# Editing a minibinder against a Gemmatimonadota PAS domain

The binder covers a surface of helices, strands and loops on a PAS domain-containing protein from unclassified Gemmatimonadota. Much of this surface is nonpolar, with acidic side chains scattered around it.

Target sequence: MSIALAATGEHAIVDFERFFIYGVDLMCLAGTDARFIVVNPAFERSLGYTVAELTNRPFLDFIHPDDRDATVAEVGRLADGTPTLAFTNRYQRKDGRYVRLHWRAYPEPGTGLIYATARVDPA

Starting binder: SILEWIQRLLDSAESEEELDRKIDEALEEFRRAYPDGADRIIEIFKRLMRQLFNATSDEERLRLASLIYLLVRQGIKLAREARRRRRRQ

Folding the sequences together gives this model.
Amino acid sequence: MSIALAATGEHAIVDFERFFIYGVDLMCLAGTDARFIVVNPAFERSLGYTVAELTNRPFLDFIHPDDRDATVAEVGRLADGTPTLAFTNRYQRKDGRYVRLHWRAYPEPGTGLIYATARVDPA
Amino acid sequence: SILEWIQRLLDSAESEEELDRKIDEALEEFRRAYPDGADRIIEIFKRLMRQLFNATSDEERLRLASLIYLLVRQGIKLAREARRRRRRQ
């Protein structure tokens, strides 16, 4: 079996990477296991954690305790195939302050992955 | 390039079992560099690579390749950061 990835769109993949890396909004891939898989640099800037810190613990660890049950329910809906059109929870930055994140998320078919983006409330 | 590496890995295998084995071989250094989280990343990488191995449309191939590309790029960053931390110790 041979797949010609260069013919499929190397330029399109590189252009997508630019939007991901330079994006102002938080962008990530997450699992239905409630863990981040890939995060863009906006995550590090906005929350103050390294990529390793963000991806080595369940993301519920970063979320305000009062918002955890609702977040679990939202992940469950995504695992069942229902997109998140508007959801808000509070993340604790490394400096201890909480910020509100406004999420949109879509399940990726057949992978157990979730695309997610978030806007941060202005400081 | 990352895409050329992915293509060579796909081309090196005739079955999913062989692909998984080739992936384990190719990522031995990554496991050593980032032992705290590499296994989870490798499992996800294998799952996506198996789907790409079996993909039948250009749209599916592009979508899967884009996800795999981001995952590989982040793996490189994680390995680099893990090596940097060891130098500071």

The binder's fourth helix lies across target I13, F16, F20 and L29, its third meets the strands and adjoining loops, and its first touches the target's N-terminus. All structures here, and every gain, loss or tie, are computational estimates rather than measurements.

Each candidate is made from, and compared with, the best design so far, the incumbent. Edits are always to the binder, and target residues are marked as such.

## Y34L, R40M and Q51R

Together, Y34L, R40M and Q51R are computed to be strongly unfavorable. No reliable binding arrangement emerges, so the new contacts are unknown. In the incumbent, Y34 hydrogen-bonds to target N56, Q51 to the backbone of target G110, and R40 pairs with target D33 while bonding to nearby backbone. Any of these could matter.

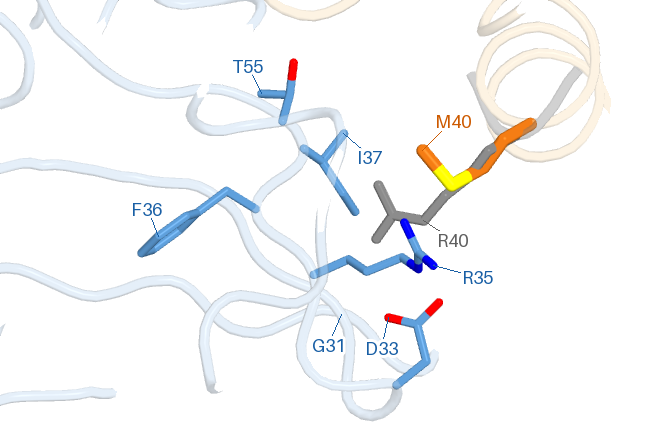
R40M near target D33, R35 and F36, with the old side chain gray, the new one orange and target residues blue. In every panel, a dashed line is a polar contact in that particular model; the description keeps to bonds found in a majority of the models.

## L3Y and R73L

The pair L3Y and R73L is computed to be neutral. On the first helix, Y3 gives up leucine's packing against target E10 and I13. On the fourth, L73 still touches target E17 but loses the salt bridge and the contact with target I21. That bridge seems dispensable here, though the incumbent stays.

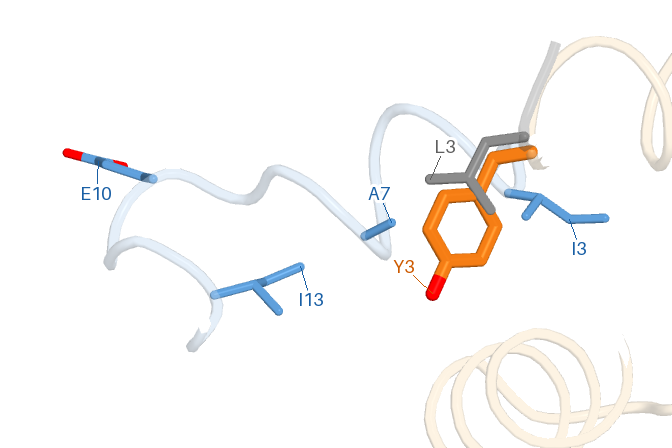
L3Y beside target I3, E10 and I13.

## I41V and R61K

Combining I41V with R61K is computed to make little difference, and neither is kept. Position 41 has no lasting target contact either way, and K61 rests against target I3 as arginine did, preserving the positive charge.

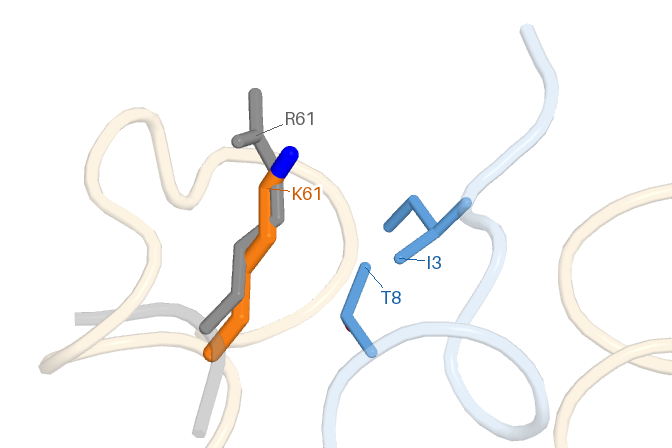
R61K near target I3 and T8.

## S1N and R40D

The candidate with S1N and R40D is computed to be unfavorable. Position 1 only grazes target E10 before and after. D40, on the third helix, loses all of arginine's steady contacts and puts a negative charge near target D33, making it the likelier cause.

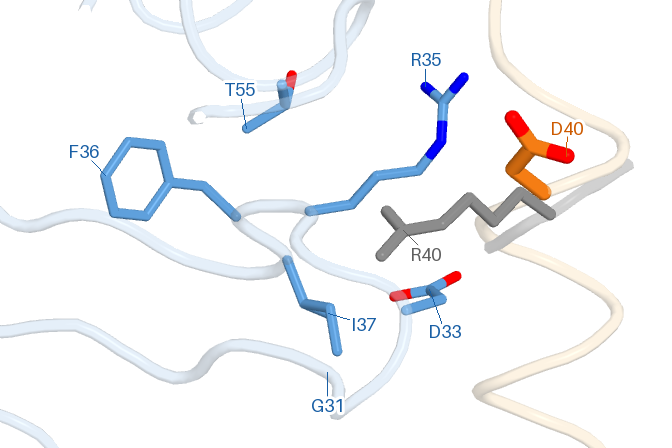
R40D with target D33, R35 and F36.

## Q7M and L70Q

Q7M with L70Q is computed to be unfavorable. Methionine cannot make Q7's hydrogen bonds to the backbone of target I3, A4 and L5. Q70 keeps target F16 but loses target F20, bringing a polar amide to an aromatic patch. Either mismatch could explain the decline.

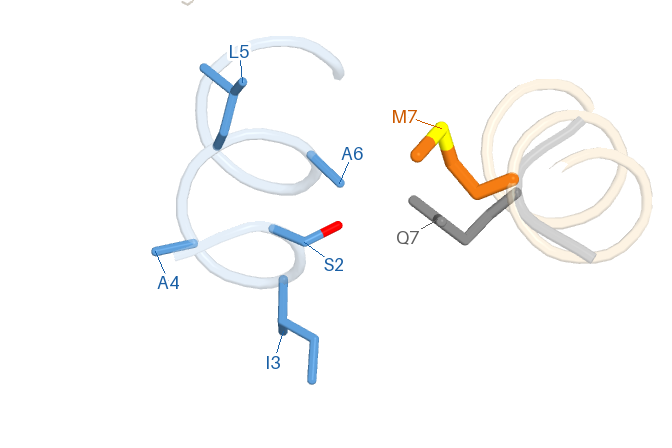
Q7M alongside target I3, A4 and L5.

## D36E, S66L and Y69H

As a set, D36E, S66L and Y69H are computed to be favorable, and this candidate becomes the incumbent. Where serine only brushed target I13, L66 packs against target I13 and F16. H69 retains tyrosine's packing and its hydrogen bond to target E17, while loop position 36 stays marginal. The added nonpolar contact is a plausible source of the gain, though it is not isolated.

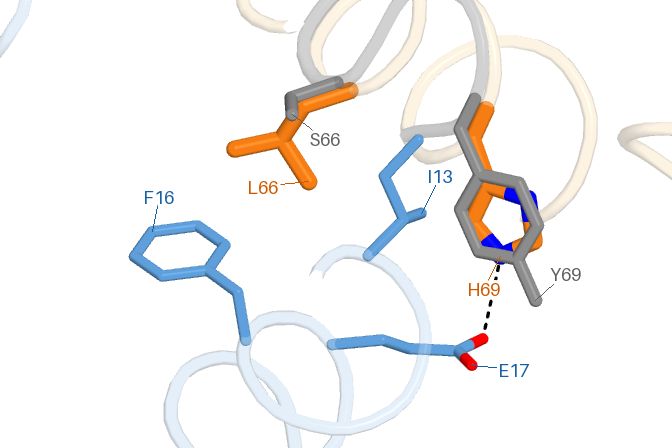
Y69H and S66L against target I13, F16 and E17.

## E4R and L67I

The computed effect of E4R and L67I is favorable, and both are carried forward. E4 had no steady partner, whereas R4 forms a salt bridge with target E10. I67 stays on target L29 and trades target Y115 for L113. I suspect the new charge pairing, but the edits are not separated.

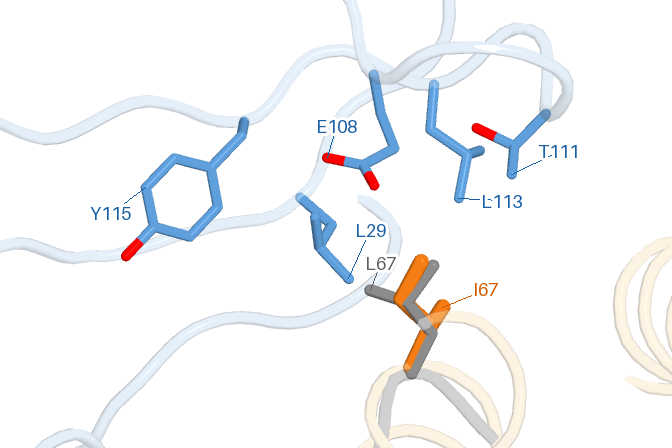
L67I near target L29, L113 and Y115.

## S1N and R61D

S1N plus R61D is computed to be strongly unfavorable, with no dependable placement of the binder. S1 hardly touched the target, while R61 lay against target I3. Aspartate is shorter and may suit this acidic target poorly, but that modest contact does not explain so large a drop.

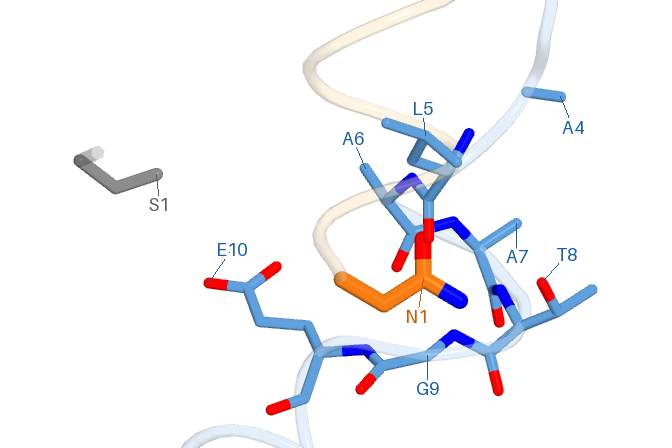
S1N, with the variant laid onto the incumbent's pose, near target T8, G9 and E10.

## Y34W and R40L

For Y34W with R40L, the computed result is strongly unfavorable. In its loop, W34 loses the hydrogen bond to target N56 and the packing on target A52. L40 can form neither the salt bridge to target D33 nor the bond to the target F36 backbone. Neighboring polar anchors thus go together, which probably compounds the damage.

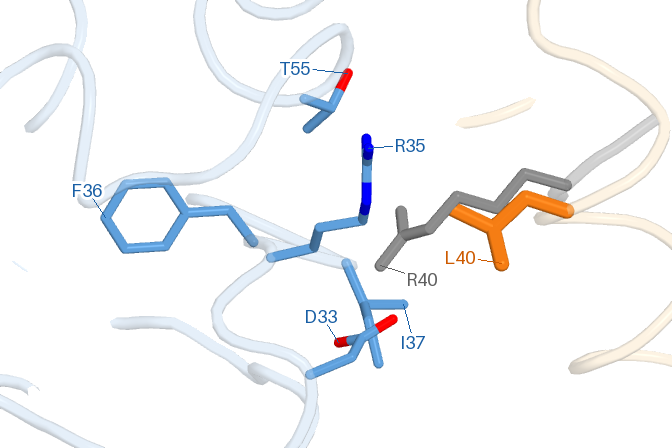
R40L near target D33, R35 and F36.

## S1E, L48F and K77R

This candidate carries S1E, L48F and K77R and is computed to be unfavorable. E1 remains peripheral, and R77 keeps the bridge to target E44 but leaves target V51. F48 gains packing on target L29 and L113, yet Q7 loses its bonds to the target backbone. The larger ring may shift the binder.

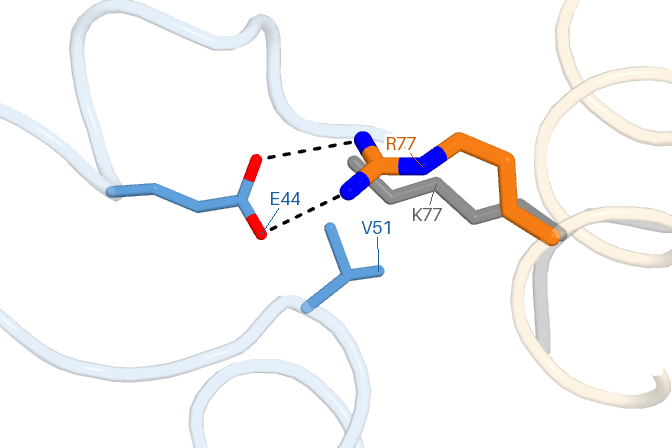
K77R with target E44 and V51.

## L48F and H69W

Pairing L48F with H69W is also computed to be unfavorable. F48 presses on target L113, which leucine only skimmed. W69 still covers target I13 and E17 but loses the hydrogen bond to the latter. Q7 again loses its bond to target L5, consistent with bulk at 48 disturbing the fit, although tryptophan may contribute.

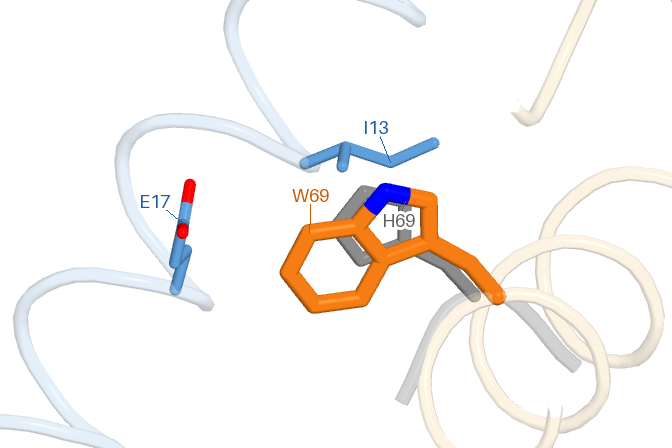
H69W beside target I13 and E17.

## L3E, Q51F and L70M

L3E, Q51F and L70M are computed to be neutral overall and are not retained. F51 gains packing on target T111, and M70 adds target E17 and I21 while keeping F16 and F20. E3, however, places like charge beside target E10. Gains and losses may cancel.

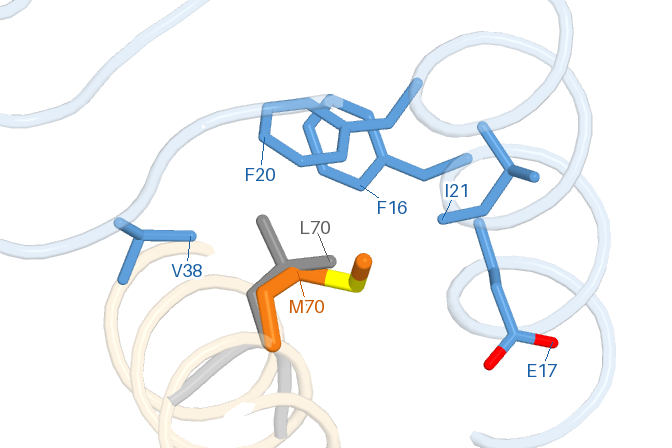
L70M among target F16, E17, F20 and I21.

## R61D, R63L and R73E

Making R61D, R63L and R73E together is computed to be strongly unfavorable, and the model finds no convincing complex. The edits remove R63's bridge to target E108 and R73's to target E17, and add acidic groups to the fourth helix. Since leucine was tolerated at 73, repulsion and accumulated losses are likelier causes than that bridge alone.

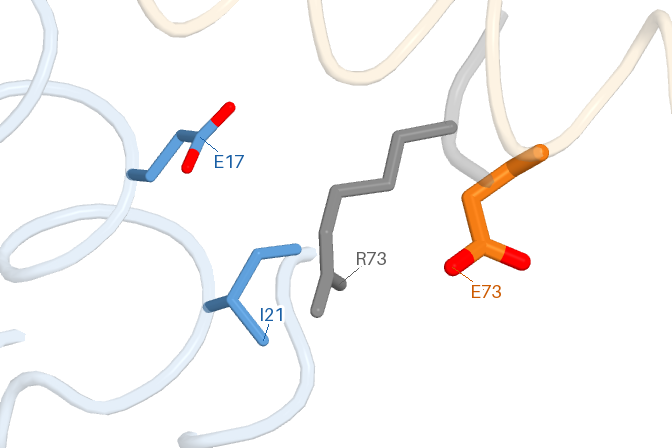
R73E near target E17 and I21.

## R40W and R47H

With R40W and R47H, the candidate is computed to be unfavorable. H47 hydrogen-bonds to the backbone of target T111, which arginine only grazed, and W40 packs on target R35 and I37. These contacts apparently cannot replace R40's salt bridge and backbone bond.

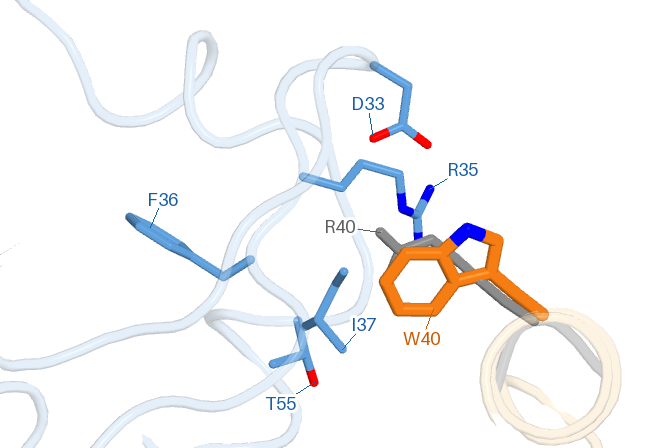
R40W with target D33, R35 and I37.

## Q51L and F53V

The third-helix edits Q51L and F53V are computed to be favorable and pass into the incumbent. L51 packs on target T111, where glutamine made only glancing contact. V53 keeps target M1 and adds target I3, perhaps because a smaller side chain lets the terminus settle closer. Either edit could carry the gain.

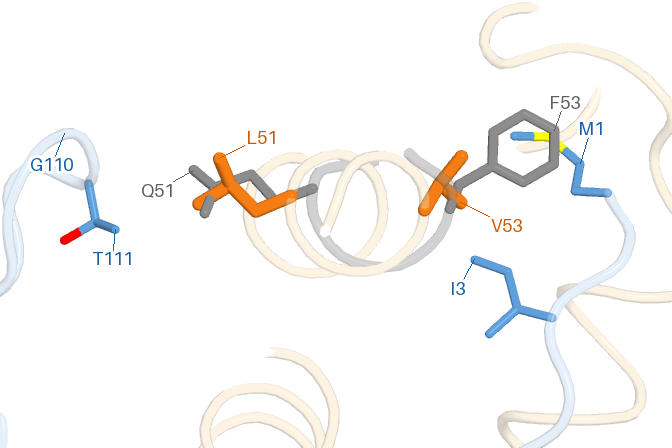
F53V and Q51L with target M1, I3, G110 and T111.

## L62N, Q74N and K77E

On the fourth helix, L62N, Q74N and K77E are computed to be strongly unfavorable. N62 abandons target G9, A12 and I13, and E77 loses the bridge to target E44. The shorter N74 still bonds to the backbone of target I37, but no longer reaches target V39 or V51.

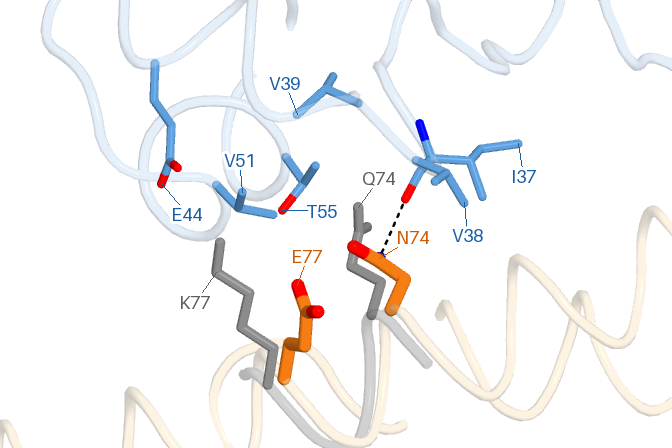
Q74N and K77E near target I37, V39, E44 and V51.

## L62G and K77E

L62G with K77E is computed to be neutral, leaving the incumbent in place. The same leucine packing and salt bridge disappear, so neither seems essential. This points to Q74N in the previous candidate, although asparagine at 62 could carry a cost that glycine avoids.

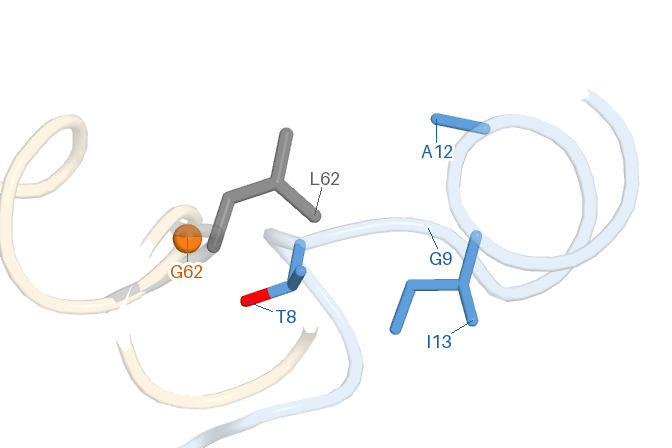
L62G near target G9, A12 and I13.

## What this target wants from a binder

The best design carries E4R, D36E, Q51L, F53V, S66L, L67I and Y69H. It is computed to be far more favorable than the start, with a confidently predicted interface.

Its sequence: SILRWIQRLLDSAESEEELDRKIDEALEEFRRAYPEGADRIIEIFKRLMRLLVNATSDEERLRLALIIHLLVRQGIKLAREARRRRRRQ

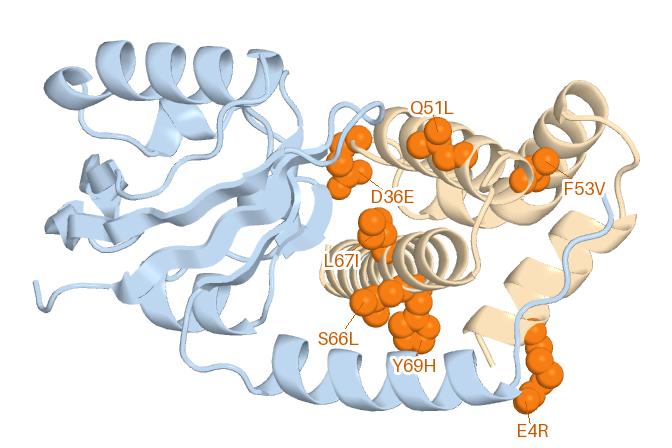
The final complex, with the target pale blue, the binder pale orange and side chains that differ from the start as orange spheres.

The predictions favor a nonpolar face on the fourth helix: L66 and L70 over target I13, F16 and F20, with I67 on target L29. Methionine appears tolerable at 70. On the third helix, aliphatic L51 and V53 suit target T111 and the N-terminus.

Around this packing, they favor polar side chains with the right reach. Every candidate replacing R40, which pairs with target D33, fares worse. Q74 appears to need its length to bond along the target strand, while Y34, Q7 and H69 supply hydrogen bonds to target N56, the N-terminal backbone and E17. Arginines at 4 and 63 complement target E10 and E108, but the bridges from 73 and 77 look expendable.

The predictions argue against aspartate at 40 or 61, a bulky ring at 48, glutamine at 70, and stripping several positive charges from the fourth helix at once. Because the edits always come in groups, each single-position preference remains an inference.